The target is a metal-binding protein from an unclassified Pseudomonas, and the binder is a 90-residue miniprotein. The site poses a mixed chemical problem. A greasy strand, Phe101 to Ala103, offers an edge for another strand to pair with, and Leu100, Pro105 and Val112 lie close by. Around this sit acids (Asp18, Asp19, Asp37, Glu115, Asp116) and bases (Lys23, Arg31). A binder must cover the greasy parts without leaving charges unanswered. Every structure and binding effect described here is a model prediction, not an experimental finding.

Target sequence: MDTVFLHPLSDKEMTRLDDLLFKYGSDKAIRTLSELDGFFVALVSSAEFIDPSDWLHVIGGRTQKLKREAEEEAFYALLMRYMNSVANDLFEACDAFEPLFVASPTSMQPLVMVEDWCSGYMRGVRLSGWSGIGAGLSKELAVIATHGLKEHQANVASMSVEQYNASIEAITEAMRSLYRHSLSLRTE

Starting binder, the first running best: GRRVIPPVPDDDYPARFLIATPEGNVAHIRVYLNEESTDLDAAPERKESVERQIDAIAEIIDDVVAENLDATDAELLDRIEAAVLAYLAA

In the starting model, binder strand 1 pairs with the target's Phe101 and Ala103, while helix 1 reaches Asp19, Thr106 and Ser107.

## Design 1: position 34

Problem: Asn34 sits in a binder loop after strand 3 and has no steady contact with the target. What does p.Asn34Pro do?

Solution: The edit is computed to be unfavorable, and the running best stays as it is. The model no longer settles on a trustworthy placement, so there are no new contacts to read. Proline restricts the backbone, so a strained loop is a possible cause.

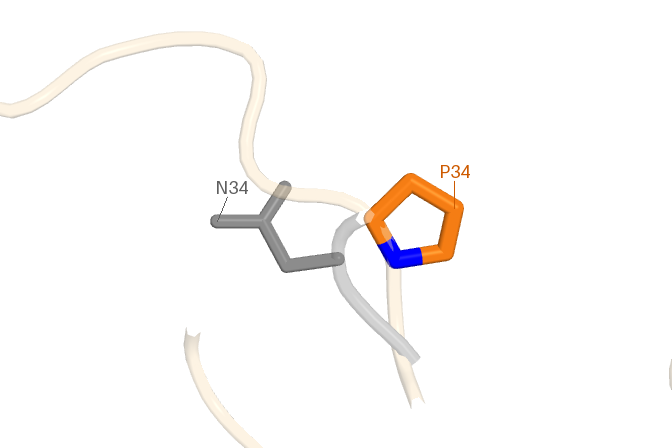
Close-up of p.Asn34Pro, with the old side chain gray and the new one orange; target residues would be blue, but none is close enough to be drawn. Only one of the repeated predictions is pictured each time, with dashes for its possible hydrogen bonds; the description keeps to bonds found in a majority of the models.

## Design 2: position 7

Problem: Pro7, in the loop after strand 1, packs against the target's Pro105. Can a large aromatic ring do that job in p.Pro7Phe?

Solution: It is a poorer predicted binder than the running best, which is kept. The binder's position becomes uncertain in the model. Phenylalanine is much bulkier than proline, and the space beside Pro105 may not admit it.

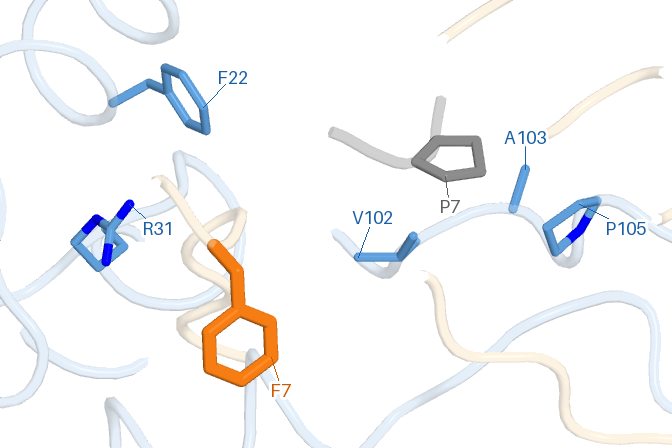
Close-up of p.Pro7Phe, laid onto the earlier design's pose, with the target's Phe22, Arg31, Val102, Ala103 and Pro105.

## Design 3: positions 47 and 62

Problem: Two helix 1 residues change together, p.Lys47Asn and p.Asp62Leu. Lys47 forms a salt bridge with the target's Asp19. Asp62 packs on Thr106 and Ser107, and its side chain hydrogen-bonds to both the side chain and the backbone of Ser107. What happens without them?

Solution: The pair is predicted to be deleterious, so the running best is unchanged. No dependable pose emerges. The edits remove one charged partner and one polar partner, which may explain the loss, but the design cannot say which matters more.

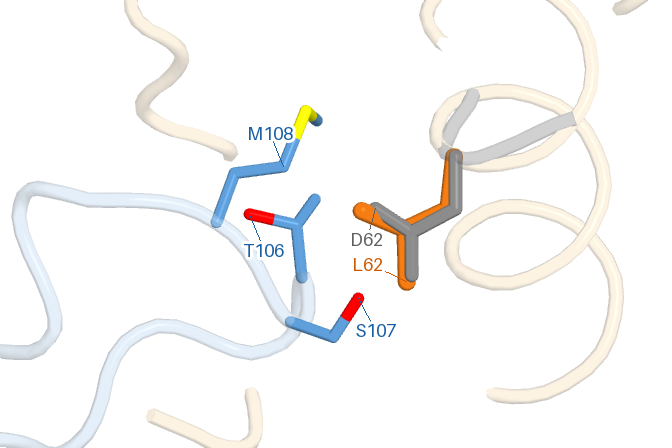
Close-up of p.Asp62Leu, laid onto the earlier design's pose, with the target's Thr106, Ser107 and Met108.

## Design 4: position 3

Problem: Arg3, on strand 1, forms a salt bridge with the target's Asp37, hydrogen-bonds through its side chain to the backbone of Glu98, and packs on Glu98 and Leu100. Its own backbone pairs with Phe101. Does p.Arg3Lys, which keeps the positive charge, keep the benefit?

Solution: This edit is expected to be a weaker binder, and the running best stands. The model loses confidence in how the two proteins meet. Positive charge alone seems not to be enough here; lysine has fewer hydrogen-bonding groups than arginine to serve several partners.

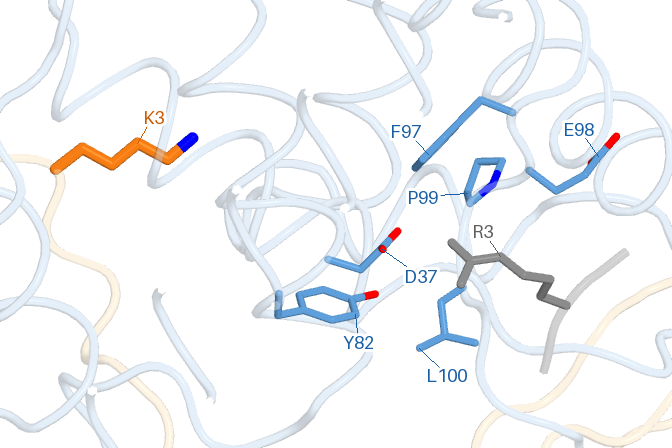
Close-up of p.Arg3Lys, laid onto the earlier design's pose, with the target's Asp37, Tyr82, Phe97, Glu98, Pro99 and Leu100.

## Design 5: position 40

Problem: Leu40, at the start of helix 1, makes no steady contact with the target in this model. Is p.Leu40Gln, a swap from greasy to polar, harmless?

Solution: The edit is predicted to bind more weakly, and it is not carried forward. Again the model gives no reliable arrangement. The recorded contacts do not explain the result, though the lost greasy character may play a part.

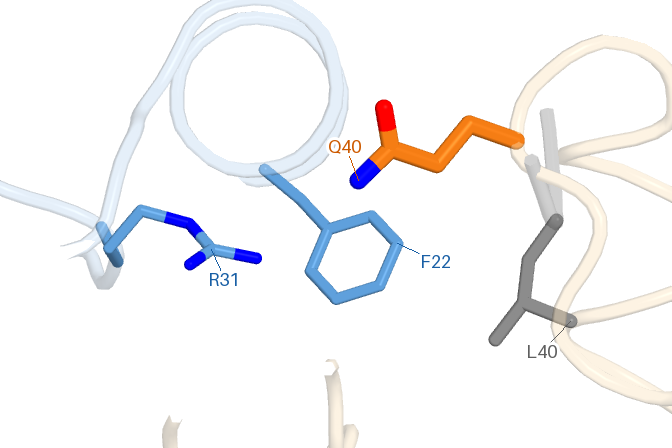
Close-up of p.Leu40Gln, laid onto the earlier design's pose, with the target's Phe22 and Arg31.

## Design 6: position 51

Problem: Glu51, on helix 1, has no steady target contact. What does reversing its charge with p.Glu51Arg do?

Solution: The edit is computed to be strongly favorable and becomes the running best. Arg51 itself still has no steady partner, but the whole pose shifts. Elsewhere on the binder, Arg16 gains a salt bridge with the target's Glu115, the backbone of Leu18 hydrogen-bonds to Ser104, and His28 packs on Val156. A likely reason is general charge: a positive residue suits a surface with many acids better than a negative one.

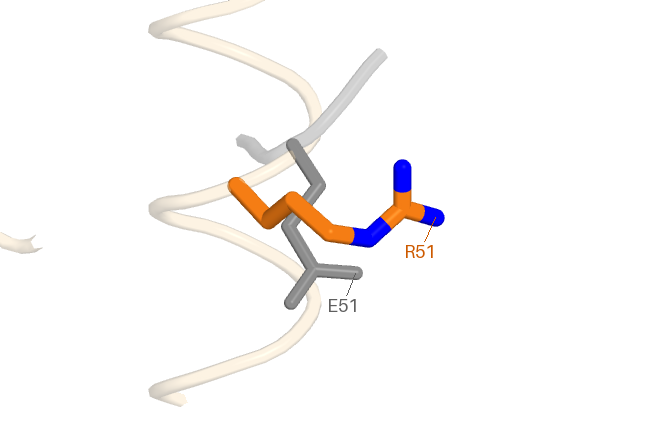
Close-up of p.Glu51Arg; no target residue is close enough to be drawn.

## Design 7: positions 2 and 40

Problem: In the new running best, Arg2 packs on the target's Phe101 and Val112 and forms a salt bridge with Glu169, while Leu40 now packs on Lys23 and Tyr24. What follows from p.Arg2Ile with p.Leu40Met?

Solution: The combination is a much poorer predicted binder, so the running best remains. The binder takes a different pose, in which neither new residue holds a steady contact. Isoleucine cannot replace arginine's charge opposite Glu169, which may contribute, but the two edits are not separated.

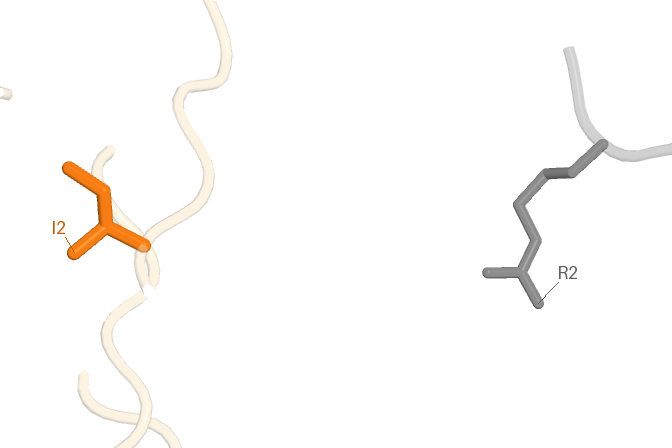
Close-up of p.Arg2Ile, with the old binder laid onto the new pose; no target residue is close enough to be drawn.

## Design 8: position 47

Problem: Lys47 now bridges to two target acids, Asp18 and Asp19, and packs on Phe22. Would p.Lys47Phe gain more from Phe22 than it gives up?

Solution: It is predicted to be deleterious, and Lys47 stays in the running best. Phe47 still packs on Phe22, but both salt bridges are gone, as is the one between the binder's Arg30 and the target's Glu115. Aromatic packing apparently does not repay the charge lost opposite two acids.

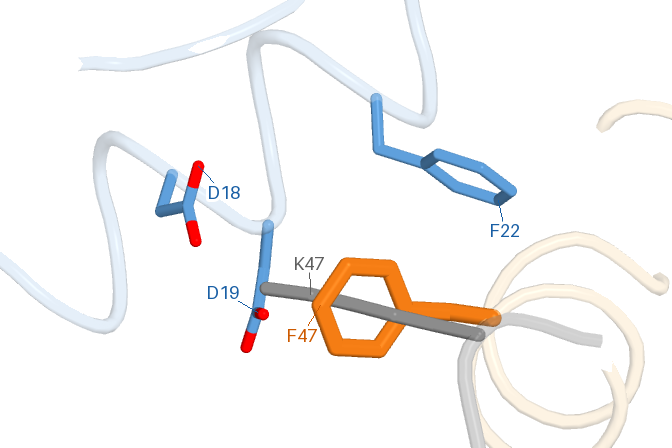
Close-up of p.Lys47Phe, with the target's Asp18, Asp19 and Phe22.

## Design 9: position 5

Problem: Ile5, in the middle of strand 1, packs on the target's Leu100 and Val102 while its backbone pairs with Phe101 and Ala103. How does p.Ile5Met, greasy but unbranched, compare?

Solution: The edit is predicted to be neutral, so the running best is kept. Met5 holds every one of those contacts and adds Leu33 and Ser34. Against that, Arg16 loses its salt bridge with Glu115, and Leu18's backbone loses its hydrogen bond to Ser104. Similar greasy character probably accounts for the similar result.

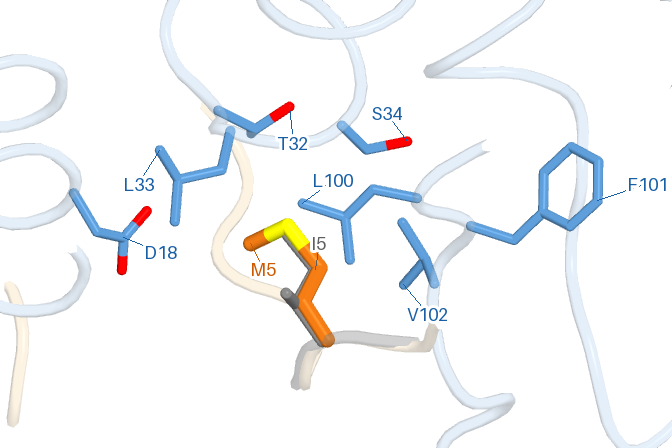
Close-up of p.Ile5Met, with the target's Asp18, Thr32, Leu33, Ser34, Leu100, Phe101 and Val102.

## Design 10: positions 11 and 30

Problem: Asp11, in a loop, forms a salt bridge with the target's Arg31, and Arg30, on strand 3, forms one with Glu115. What if both charges go, through p.Asp11Pro and p.Arg30Leu?

Solution: The pair is expected to be a far weaker binder, and the running best holds. The model cannot place the binder with confidence. Leaving Arg31 and Glu115 without these partners is a plausible cause, although the share of each edit is unknown.

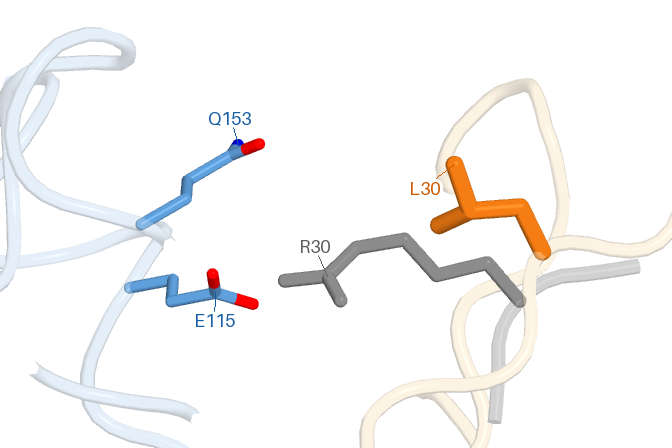
Close-up of p.Arg30Leu, laid onto the earlier design's pose, with the target's Glu115 and Gln153.

## Design 11: position 5 again

Problem: Ile5 still packs on the target's Leu100 and Val102, with its backbone paired to Phe101 and Ala103. Does p.Ile5Val, a slightly smaller branched residue, change the balance?

Solution: Predicted binding is about the same, and the running best does not change. Val5 keeps the strand pairing and both greasy contacts, and adds Leu33. Arg16's salt bridge with Glu115 is lost here too. As with methionine, a greasy side chain of roughly this size seems to suffice.

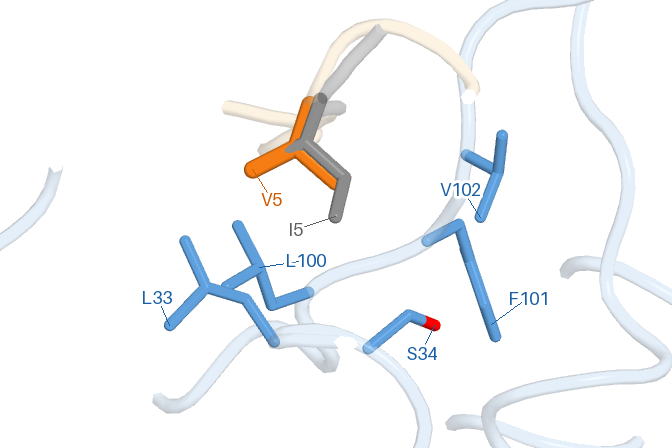
Close-up of p.Ile5Val, with the target's Leu33, Ser34, Leu100, Phe101 and Val102.

## Design 12: position 25

Problem: Asn25, on strand 3, lightly touches the target's Met159, Ser160 and Val161. Can p.Asn25Gln, with the same amide group on a longer chain, stand in?

Solution: The edit is computed to be highly unfavorable, and Asn25 stays. No firm pose is found. Since the chemical group is unchanged, the extra length is the likeliest culprit, but such light contacts do not explain so large a drop.

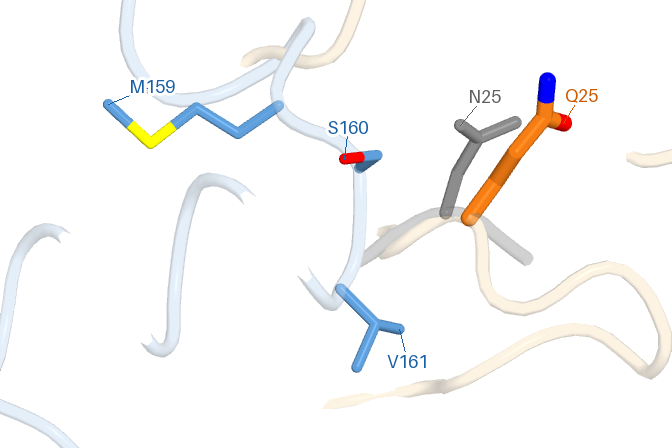
Close-up of p.Asn25Gln, laid onto the earlier design's pose, with the target's Met159, Ser160 and Val161.

## Design 13: positions 12 and 19

Problem: Asp12, in a loop, forms a salt bridge with the target's Arg31, and Ile19, on strand 2, packs on Thr106. What do p.Asp12Lys and p.Ile19Val do together?

Solution: This design is predicted to bind more tightly and becomes the running best. Lys12 packs on the target's Ser26, Asp27 and Arg31, while Val19 only grazes Thr106 and Leu111. Elsewhere, Val4 reaches Val102, Asp11 packs on Phe22, and Tyr13's side chain hydrogen-bonds to the backbone of Ala29; His28 loses Val156. Lysine's charge may suit nearby Asp27, but the credit belongs to the pair.

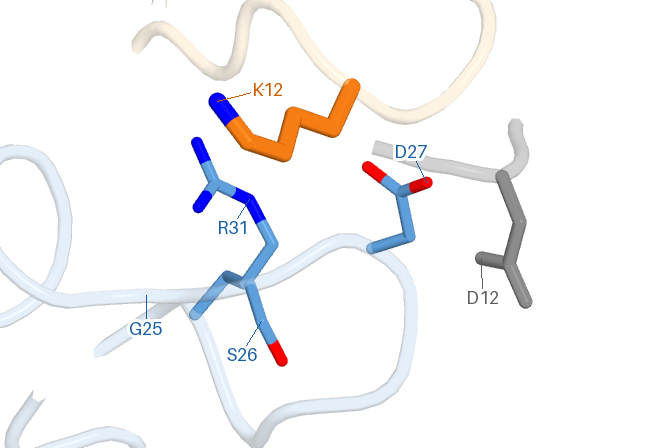
Close-up of p.Asp12Lys, with the old binder laid onto the new pose and the target's Gly25, Ser26, Asp27 and Arg31.

## Design 14: position 40 again

Problem: Leu40 packs on the target's Lys23. Can p.Leu40Pro take over at this end of helix 1?

Solution: It is a poorer predicted binder, so the running best keeps Leu40. Pro40 still packs on Lys23 and adds Leu66, and the binder's Asp41 gains a salt bridge with Lys23. Yet Asp11 loses its salt bridge with Arg31, and Tyr13 its hydrogen bond to Ala29. Proline's rigidity may disturb the binder, though the contacts do not settle it.

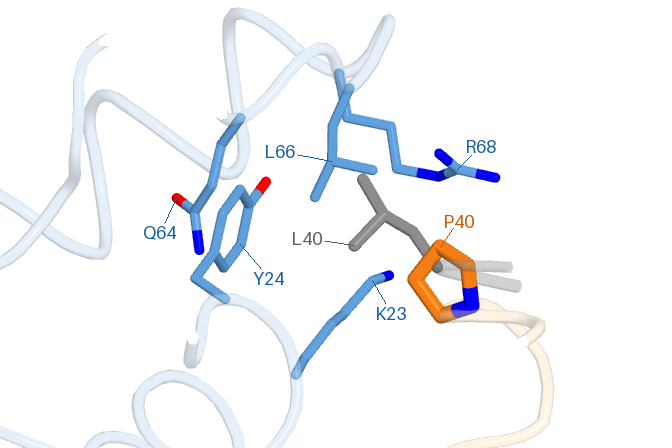
Close-up of p.Leu40Pro, with the target's Lys23, Tyr24, Gln64, Leu66 and Arg68.

## Design 15: position 43

Problem: Ala43, on helix 1, packs on the target's Phe22 and Lys23. Does a larger greasy residue, p.Ala43Leu, improve the fit?

Solution: The edit is predicted to be deleterious and is dropped. Leu43 touches the same two residues, while the binder's Asp10, Asp11 and Ala20 lose packing on Arg31, Phe22 and Gln109. The added bulk may push the helix slightly out of place.

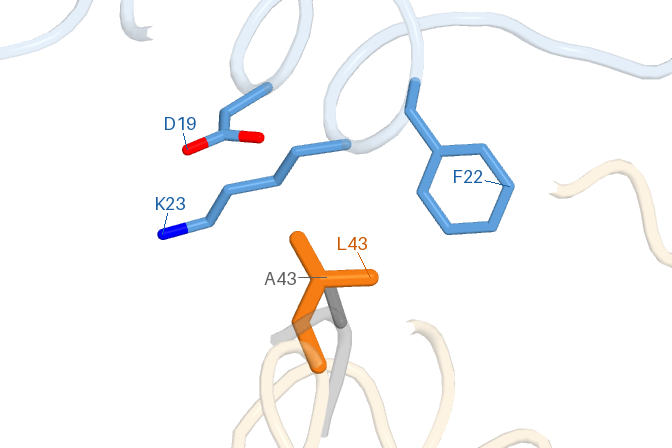
Close-up of p.Ala43Leu, with the target's Asp19, Phe22 and Lys23.

## Design 16: position 28

Problem: His28, on strand 3, lightly touches the target's Val156, Ala157 and Tyr164. Would p.His28Tyr make more of this spot?

Solution: Despite its new contacts, the edit is expected to be a weaker binder, and the running best stays. Tyr28 hydrogen-bonds to Glu115 and packs on it and on Val156. Meanwhile Arg2 loses Phe101, Tyr13 loses its bond to Ala29, and Val26 loses Leu111. The larger ring may win its local contacts at the expense of others.

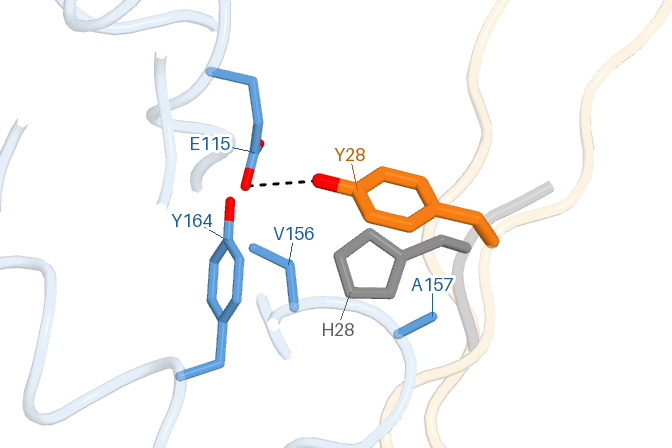
Close-up of p.His28Tyr, with the target's Glu115, Val156, Ala157 and Tyr164.

## Design 17: position 9

Problem: Pro9, in the loop between strands 1 and 2, just brushes the target's Phe22. What does p.Pro9Gly change?

Solution: The edit is computed to be favorable and becomes the running best. Gly9 touches Phe22 no more than proline did. The gains lie in strand 1 and just after it: Val4 packs on Phe101, Ile5 on Ser34 and Pro7 on Val102. Some packing by Arg2, Val8 and Asp10 is lost. Glycine's flexibility may let the neighboring strand settle better.

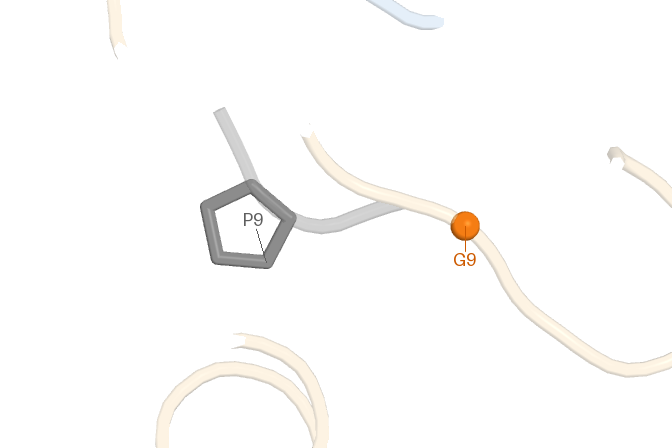
Close-up of p.Pro9Gly, with the old binder laid onto the new pose; no target residue is close enough to be drawn.

## The overall best

The last running best is the overall best. It carries p.Glu51Arg, p.Asp12Lys, p.Ile19Val and p.Pro9Gly, and is predicted to bind far more tightly than the start. In its confident model, Arg51 now forms a salt bridge with the target's Asp18.

Final binder: GRRVIPPVGDDKYPARFLVATPEGNVAHIRVYLNEESTDLDAAPERKESVRRQIDAIAEIIDDVVAENLDATDAELLDRIEAAVLAYLAA

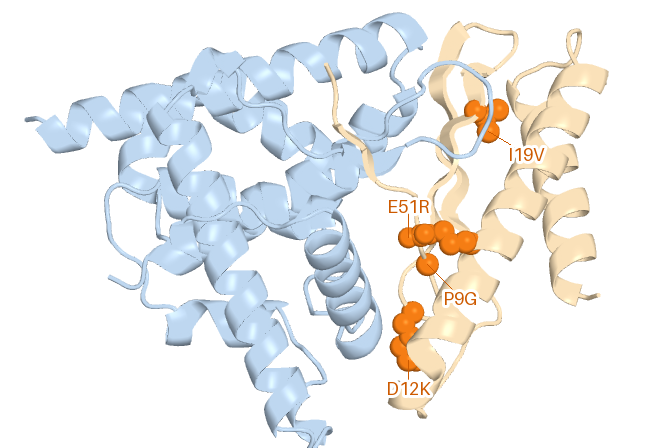
The whole final complex, with the target pale blue, the binder pale orange and the side chains that differ from the start shown as orange spheres.

## What this target wants from a binder

The predictions favor a binder strand paired with the target's Phe101 and Ala103. Position 5 wants a medium-sized greasy side chain: isoleucine, methionine and valine score alike. Position 3 wants arginine specifically, since lysine does worse beside Asp37 and Glu98.

On helix 1, position 47 favors lysine facing Asp18 and Asp19, and position 51 favors arginine over glutamate. Position 43 favors small alanine over leucine. Leucine is the best residue tried at position 40: glutamine and proline are each worse alone, while methionine was tested only alongside the loss of Arg2.

In the loops, position 7 favors proline over phenylalanine, and position 9 favors glycine over proline. Asparagine at 25 and histidine at 28 are preferred to the larger residues tried there. Lysine at 12 and valine at 19 help as a pair, with their separate shares unknown. Asp62, Asp11, Arg30 and Arg2 are worth keeping, but each was changed only with another residue, so that advice is tentative.

What to avoid, by these predictions, is removing a charge that faces an opposite one, adding bulk where the fit is already close, and judging an edit by its own contacts alone.